# Fitting a nanobody to a helix of a CopG family protein

A tryptophan sat in the middle of the site, its broad indole ring flanked by charged residues on one side and greasy ones on the other. It belonged to a helix of the target, a bacterial ribbon-helix-helix protein of the CopG family, and the binder set against it was a nanobody. All structures and effects described here came from computational prediction rather than measurement, and real binding may differ.

Target sequence: MKTGTSPKTLRIPKDTIADIERVAKEKKTTFSKEANRRLANKGGSDTNYPLFLAKTQTIINLCFEGVRTGSEEPIKKAQEEERKLWTKIMTSSK

Starting nanobody, numbered sequentially along the chain: QVQLQESGGGLVQAGGSLRLSCAASGTDLSLYPVGWYRQAPGKERELVAGIGLLDSTDYADSVKSRFTISRDNAKNTVYLQMNSLKPEDTAVYYCAAPSYARRRVVYWGQGTQVTVSS

Structure prediction before any mutation:
């Protein structure tokens, strides 16, 4: 583990990069600030790849919580959140 | 190369049952949500049932309680059990899976005809 600071590298779809650049230019801010805003989900329902990864991490953490505690409640919550994600993908082909 | 193949369609009388199968090659379906879609003549293709990686499911209102989606990861196969069939269920049924990178359904089977006679 690196001490002090830890730069992170993300693989982001090219069309998402272009949209972040466009919005950053419009807002007179930086790529990094706009990207971080989207990771925090403060700009509303922005479906870029880093936000998708963050949502899948939440589902994974809920699954680990269920296994760790032996409780079904986190698993049910993980299933609900997973259902919302894949349903959106499966019906968004329009 | 992802390939999906439906089977199990056919002609059945109203009130009857069919089980459709969707077998995959070139990918591991346990890593993807999978949906069953149907398209009747003159209508748009619609999602009737879907199953996620954690076996969460969702159904169109028109098929709720009558259709059950399931998966057998050992056989790399997804099933649609269709009970209490109605003439309105007559359609070509397709199984499908998304591309995560494109965030939309990309991989389609060739379809299997289901015909429900009154």

In the starting model, that tryptophan, target Trp86, lay against binder Pro33 from CDR1 and Asp58 from CDR2. CDR2 also engaged the polar stretch of the target helix, Gln79, Glu82 and Arg83, while CDR3 rested on the hydrophobic Ile89 and Met90. Framework Tyr37 reached target Met90 as well.

Each variant was made from the best design so far, called the template, and compared with it.

## CDR2 and its CDR1 neighbours

The change p.Leu54Thr, in CDR2, left predicted binding about the same. The leucine had nestled against target Cys63, Ala78, Gln79 and Glu82. The shorter threonine lost Cys63, Ala78 and a backbone hydrogen bond to Glu82, but its hydroxyl bonded to Gln79 and Glu82. Polar contacts may have compensated for hydrophobic ones. The template kept its leucine.

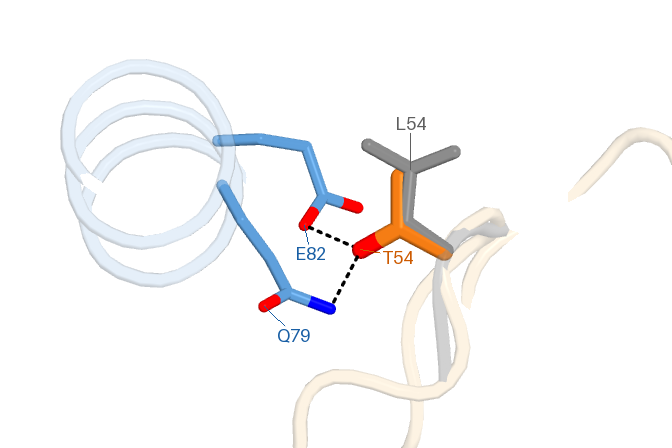
The p.Leu54Thr change, with the old binder laid onto the new pose, shows the old side chain in gray, the new one in orange and target Gln79 and Glu82 in blue. Dashes in these pictures mark polar contacts in a single prediction; some don't hold up in repeat predictions, and the text doesn't count them.

Next door, p.Asp55Ser made no appreciable difference to the modelled interaction. Aspartate and serine each only grazed target Glu82, so there was probably little charge repulsion to relieve. The pose shifted, with binder Tyr107 gaining a hydrogen bond to target Asp46 and binder Leu54 leaving target Cys63. The change was not kept.

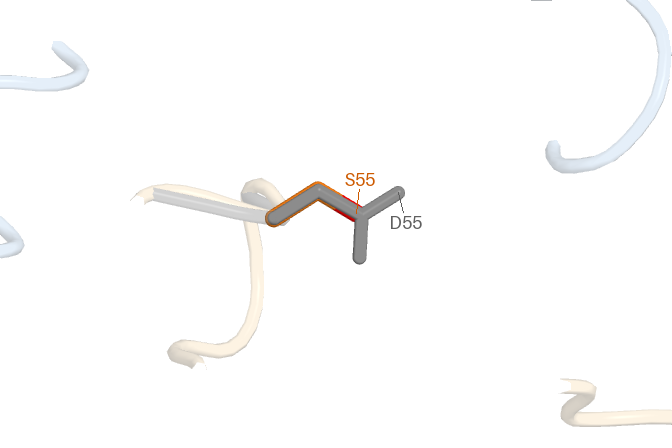
The p.Asp55Ser change is shown with the old binder laid onto the new pose and no target residue near enough to draw.

With p.Pro33Asn in CDR1, predicted binding was again essentially unchanged. Proline had touched target Trp86 and Met90, whereas asparagine held only the tryptophan. The methionine contact from this position therefore seemed dispensable, although the template stayed as it was.

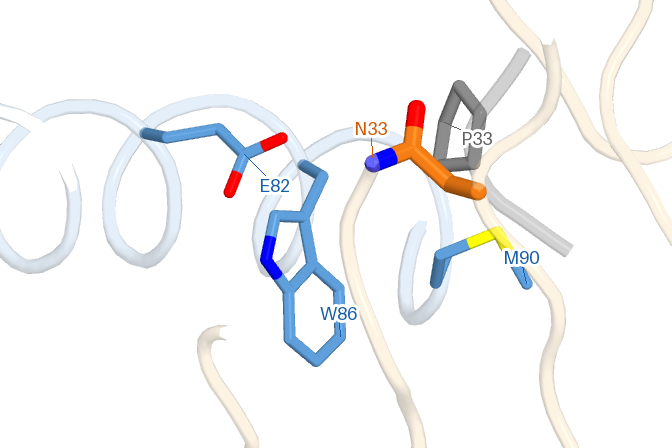
The p.Pro33Asn change appears beside target Glu82, Trp86 and Met90.

Combining p.Gly35Trp in CDR1 with p.Ser56Phe in CDR2 weakened the modelled interaction. Binder Gly35 had just brushed target Met90, while Ser56 had fitted against target Gln79 and Arg83 and hydrogen-bonded to Glu82 and Trp86. The variant could not be placed reliably and was dropped. Losing the serine hydroxyl or crowding the interface with either ring could have been responsible.

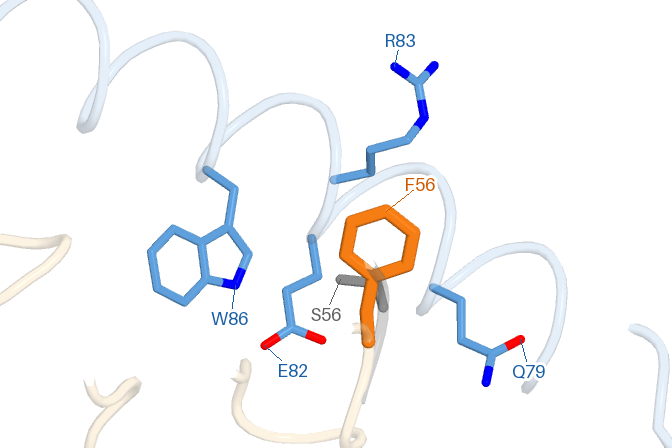
Target Gln79, Glu82, Arg83 and Trp86 surround the p.Ser56Phe change.

The pair p.Gly35Asn and p.Asp58Glu was also predicted to diminish binding. Binder Asp58 had lain against target Arg83 and Trp86, forming a salt bridge with the arginine. Glutamate carries the same charge one carbon farther out, which may have spoiled the geometry, or asparagine may have needed more room than glycine. No dependable pose emerged, and neither change was retained.

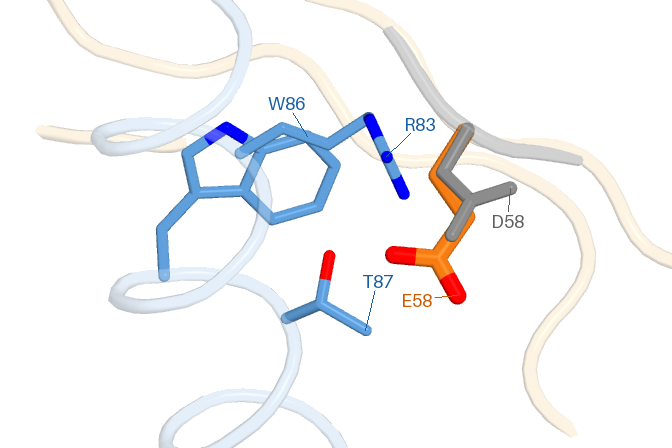
The p.Asp58Glu change, with the variant laid onto the earlier pose, is drawn with target Arg83, Trp86 and Thr87.

Predicted binding was reduced by p.Gly50Lys with p.Leu54Ile, both in CDR2. Binder Gly50 had sat at the edge of target Trp86, and Leu54 had reached toward target Cys63 and Ala78. The new contacts were uncertain. Because position 54 had already tolerated threonine, which branches like isoleucine, a long, charged lysine beside the indole was the likelier problem, though it was never tested alone. The starting design remained the template.

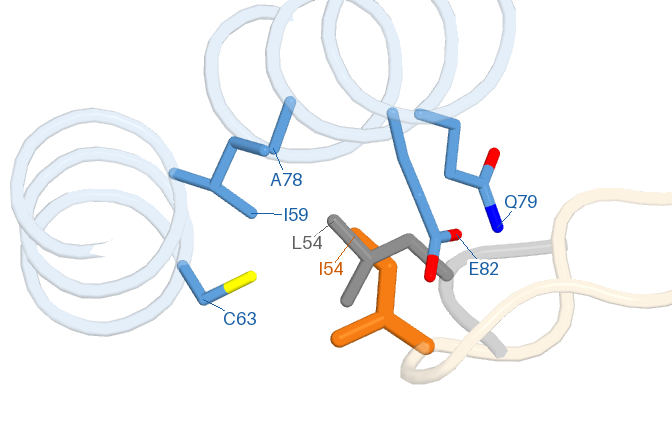
The p.Leu54Ile change is shown among target Ile59, Cys63, Ala78, Gln79 and Glu82.

## The CDR3 arginines and the CDR2 turn

In CDR3, p.Arg104Lys left the modelled interaction about as strong as before. Arginine had skimmed target Ile89, and lysine made similarly faint contact with Ile89 and Lys94, while binder Leu54 lost its hold on target Cys63. Exchanging flexible positive side chains at the rim apparently mattered little, and the arginine stayed.

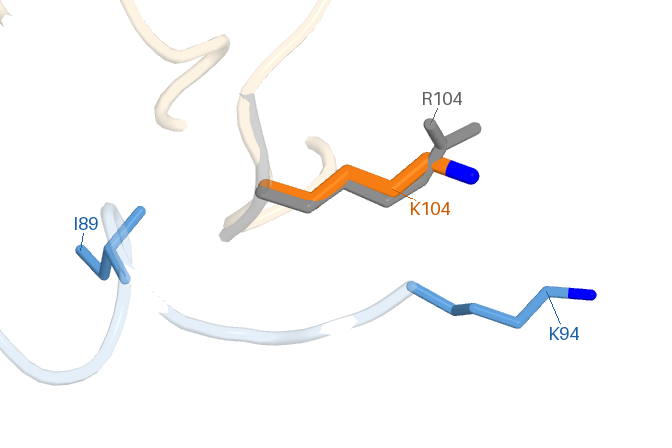
The p.Arg104Lys change appears near target Ile89 and Lys94, with the old binder laid onto the new pose.

When p.Ser56Leu was combined with p.Arg104Tyr, the modelled interaction got much weaker. No trustworthy pose was found, and the variant was set aside. A leucine side chain could not have reproduced the serine's hydrogen bonds to target Glu82 and Trp86, which offered one explanation. The simultaneous loss of charge in CDR3 may also have counted.

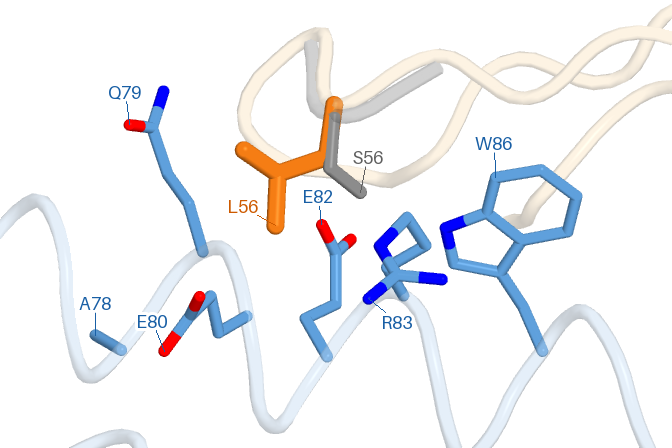
The p.Ser56Leu change, with the variant laid onto the earlier pose, is drawn with target residues including Gln79, Glu82, Arg83 and Trp86.

Together, p.Gly52Asp in CDR2 and p.Arg103His in CDR3 were predicted to diminish binding sharply. Binder Gly52 had lain just within reach of target Glu82 and Trp86, and Arg103 had leaned on target Asn48. An aspartate so near the glutamate could have brought both crowding and repulsion, but the pose was too uncertain to show this, and the histidine could not be cleared. Both changes were discarded.

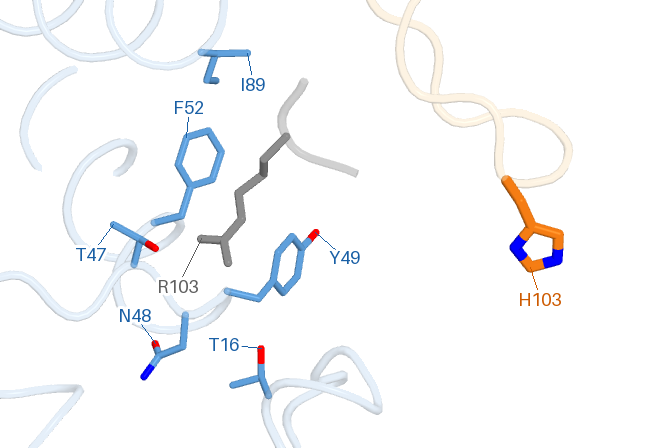
The p.Arg103His change, with the variant laid onto the earlier pose, is shown with target residues including Asn48, Tyr49 and Phe52.

The CDR3 changes p.Arg102Tyr and p.Val105Ile improved predicted binding. Position 102 had no consistent target contact before or after, while position 105 moved from target Met90 to Ser93. Elsewhere, framework Leu47 settled onto Met90, and binder Tyr100 gained a hydrogen bond to target Glu82 and contact with Leu85. The benefit may thus have come indirectly, through a better seated loop. Neither change could be credited alone, and both entered the template.

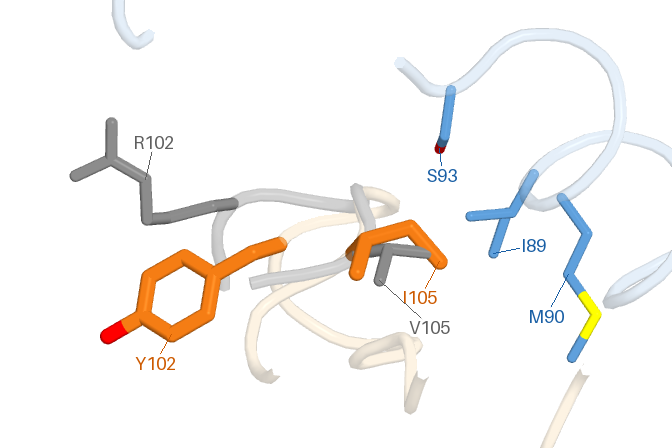
The p.Val105Ile and p.Arg102Tyr changes are drawn with target Ile89, Met90 and Ser93.

## Around the target's tryptophan

On this template, p.Ile51Met in CDR2 and p.Ser99Leu in CDR3 reduced predicted binding. The original residues had made only glancing contact, binder Ile51 with target Trp86 and binder Ser99 with target Ile89. The variant had no reliable pose, so the contacts did not explain the loss. It was not carried forward.

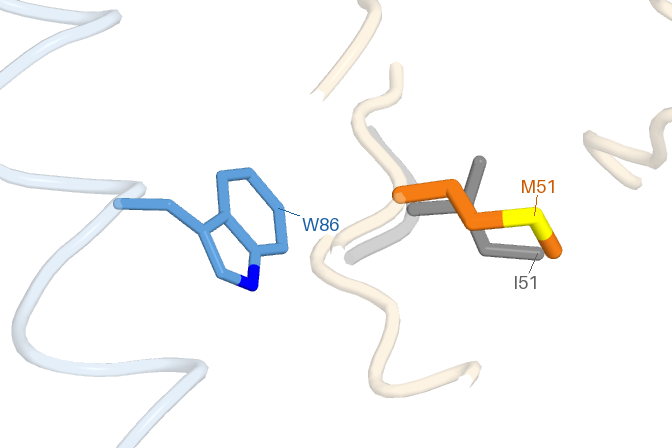
The p.Ile51Met change is shown with target Trp86.

Predicted binding held steady with p.Asp58Asn. The neutral amide gave up the salt bridge to target Arg83, but it still lay against Arg83 and Trp86 and added a hydrogen bond to Thr87. This suggested that a negative charge was not essential here, provided size and polarity were preserved. The template retained aspartate.

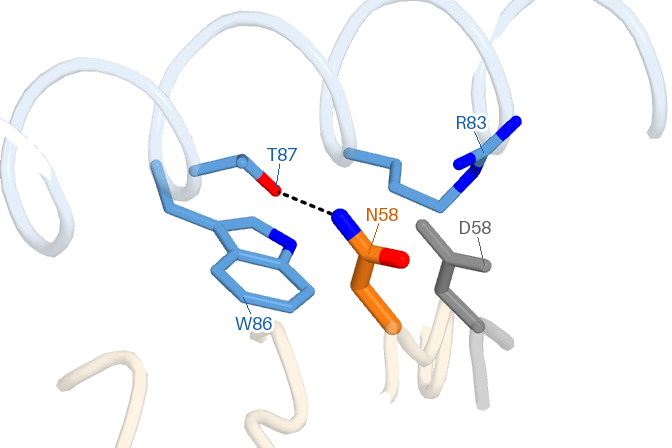
Target Arg83, Trp86 and Thr87 frame the p.Asp58Asn change.

The single CDR3 change p.Pro98Leu made the modelled interaction stronger. In the template, proline had rested on target Met90, whereas leucine spanned Trp86, Ile89 and Met90. A larger aliphatic side chain plausibly covered this hydrophobic patch more completely.

Binder Asp58 also gained a hydrogen bond to target Thr87. In exchange, binder Tyr100 and Arg103 came off target Ile89, and Ile105 left target Ser93. The trade was evidently favorable in the model, and Leu98 joined the template.

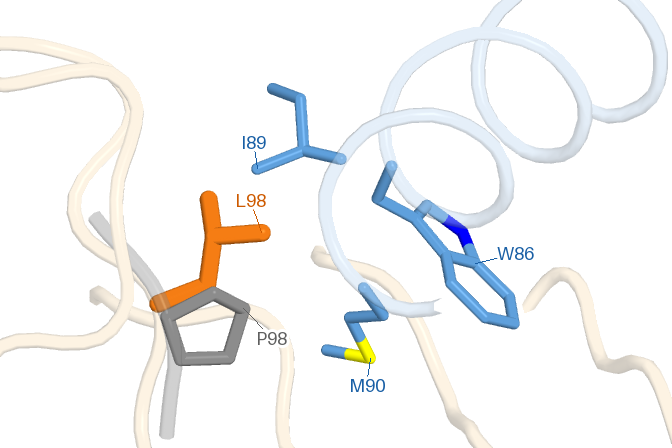
The p.Pro98Leu change appears with target Trp86, Ile89 and Met90.

Pairing p.Pro33Asn with the CDR2 change p.Thr57Asp was predicted to diminish binding. Position 33 stayed against target Trp86, and position 57 remained at the fringe of Arg83 and Trp86, but binder Tyr100 lost its hydrogen bond to target Glu82. That loss may have contributed. The asparagine had been harmless earlier, which cast suspicion on the aspartate, although the template had changed in between. Neither was kept.

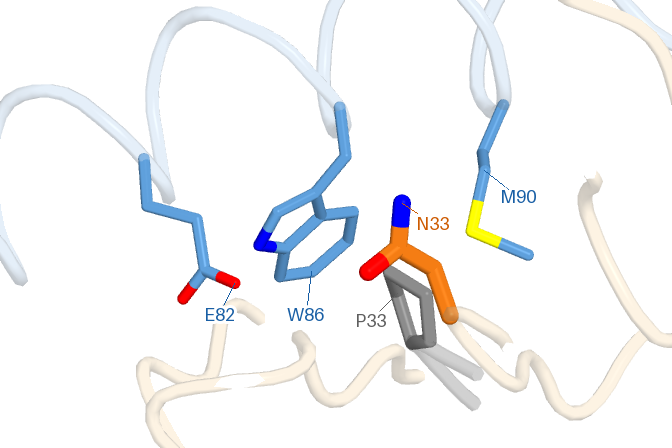
The p.Pro33Asn change is drawn with target Glu82, Trp86 and Met90.

## Facing the target's Glu82 and Arg83

With p.Gly50Phe and p.Arg103Asn, predicted binding was greatly reduced. By now binder Arg103 lay along target Tyr49 and Phe52, aromatic surfaces that a short asparagine might not reach. Phenylalanine at position 50, like lysine before it, added bulk where glycine had left space beside target Trp86. Either could have hurt, and the variant, lacking a credible pose, was dropped.

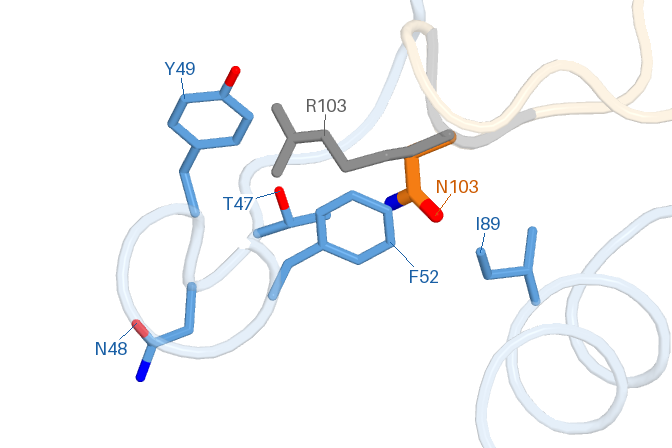
The p.Arg103Asn change, with the variant laid onto the earlier pose, appears with target residues including Asn48, Tyr49, Phe52 and Ile89.

The modelled interaction got far weaker with p.Gly35Tyr and p.Ser56Thr. The new tyrosine pressed against target Trp86 and Met90 and hydrogen-bonded to the Trp86 backbone, but framework Tyr37 lost both its packing on Met90 and its bond to that residue's backbone. Threonine kept the serine's hydrogen bond to Trp86 while losing those to target Glu82 and the Arg83 backbone. The backbone of binder Leu54 also let go of Glu82.

Fresh contacts appeared elsewhere, including one between binder Leu53 and target Glu82, yet the added bulk seemed to have displaced more valuable ones. The template stayed as it was.

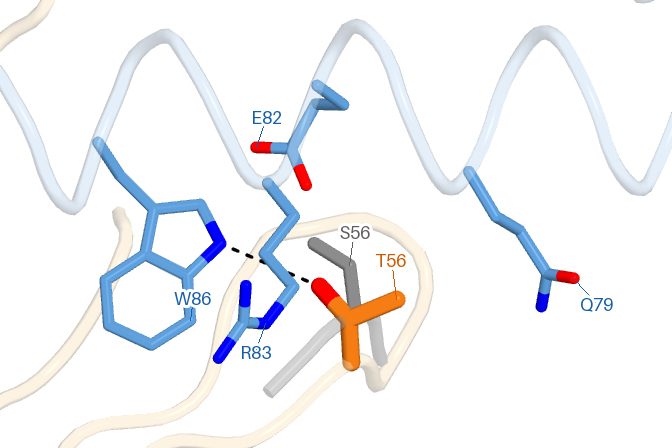
The p.Ser56Thr change is shown among target Gln79, Glu82, Arg83 and Trp86.

In CDR2, p.Gly52Asn with p.Asp58Leu was predicted to diminish binding severely. Leucine could supply neither the aspartate's salt bridge to target Arg83 nor its hydrogen bond to Thr87. Asparagine, meanwhile, put a side chain where glycine had passed close to target Glu82 and Trp86. Without a reliable pose, both explanations remained conjecture, and the pair was discarded.

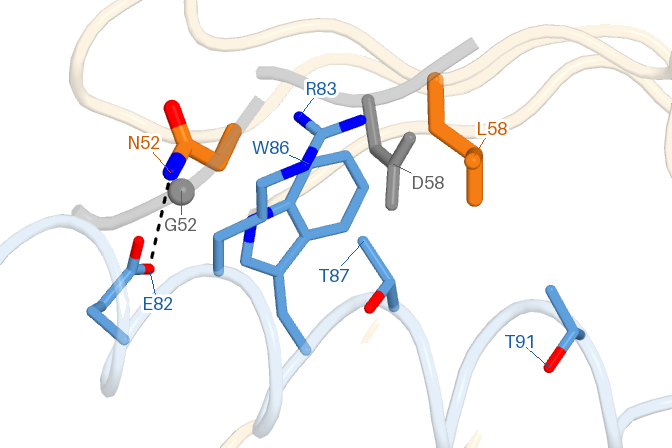
The p.Asp58Leu and p.Gly52Asn changes appear with target Glu82, Arg83, Trp86, Thr87 and Thr91.

A large reduction in predicted binding also followed p.Ser56Phe with p.Leu98Tyr. Rings replaced both the serine that had bonded to the target's polar stretch and the leucine that had covered target Trp86, Ile89 and Met90. The variant could not be positioned with confidence and was not kept. Every replacement of binder Ser56 had accompanied a loss, suggesting a tight polar niche, though each had come with another change.

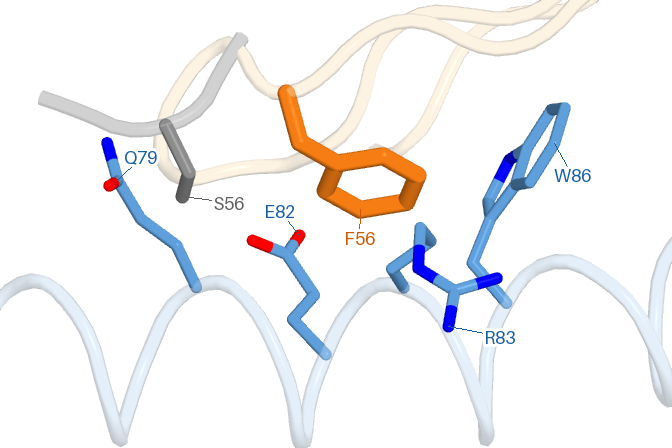
The p.Ser56Phe change is drawn beside target Gln79, Glu82, Arg83 and Trp86.

The combination of p.Leu31Asn in CDR1 and p.Thr57Ile in CDR2 was predicted to boost binding. Position 31 made no lasting contact with the target in either form, and isoleucine, like threonine, only brushed target Arg83 and Trp86. The contacts did not account for the gain, although an effect on the nanobody's own conformation was conceivable. Both changes were adopted.

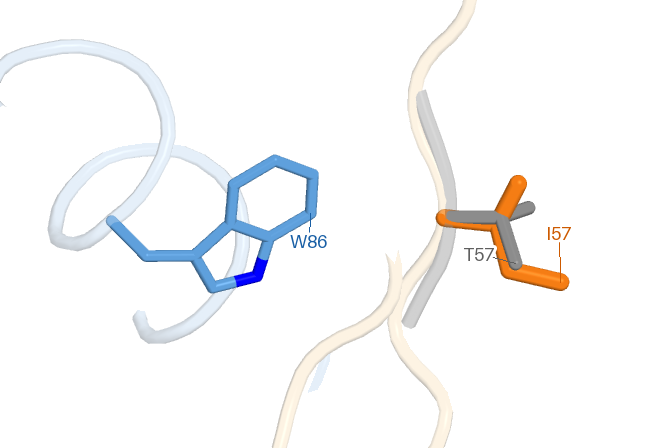
The p.Thr57Ile change is shown with target Trp86, with the old binder laid onto the new pose.

## The whole interface

That variant was the best design overall, carrying p.Leu31Asn, p.Thr57Ile, p.Pro98Leu, p.Arg102Tyr and p.Val105Ile. Its predicted binding was greatly improved over the start, and its interface was modelled with moderate confidence.

Final nanobody: QVQLQESGGGLVQAGGSLRLSCAASGTDLSNYPVGWYRQAPGKERELVAGIGLLDSIDYADSVKSRFTISRDNAKNTVYLQMNSLKPEDTAVYYCAALSYAYRRIVYWGQGTQVTVSS

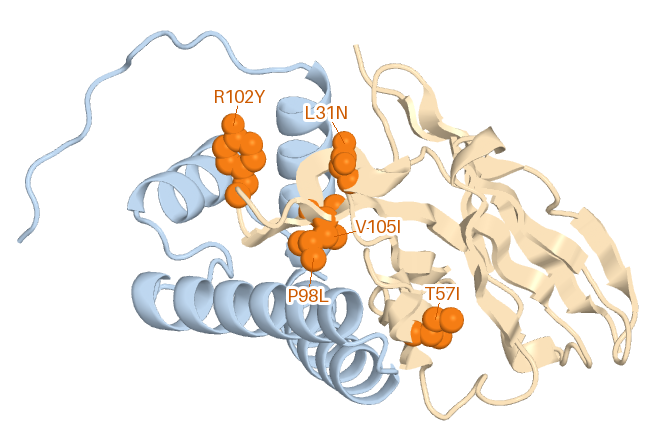
The final complex shows the target in pale blue, the binder in pale orange and the side chains that differ from the start as orange spheres.

Beyond the central helix, binder Arg103 lay against target Asp46, Tyr49 and Phe52. In the framework, Arg45 formed a salt bridge with target Glu26, and Trp108 rested on target Arg22. Binder Arg104 sat near target Arg38, a possible source of repulsion.

Against this target, the predictions favored matching each half of the helix with its own chemistry. On the hydrophobic half, leucine at binder position 98 covered target Trp86, Ile89 and Met90, and it was the only gain traced to a single change. Binder Pro33, Tyr37, Leu47 and Tyr100 surrounded it on that surface, with Tyr100 also bonding to target Glu82. On the polar half, the predictions favored compact hydrogen-bonding side chains: serine at binder position 56 and aspartate or asparagine at 58. Either leucine or threonine served at 54.

Larger or greasier residues at binder positions 56 and 58 appeared only in variants with reduced predicted binding, as did every replacement of Gly35, Gly50, Gly52 or Arg103. Those warnings all came from paired changes, so each was tentative. Taken together, the predictions favored keeping the long arginine, preserving the hydrogen bonds of CDR2, filling the hydrophobic patch from CDR3 and leaving the glycines in place to give the target's tryptophan room.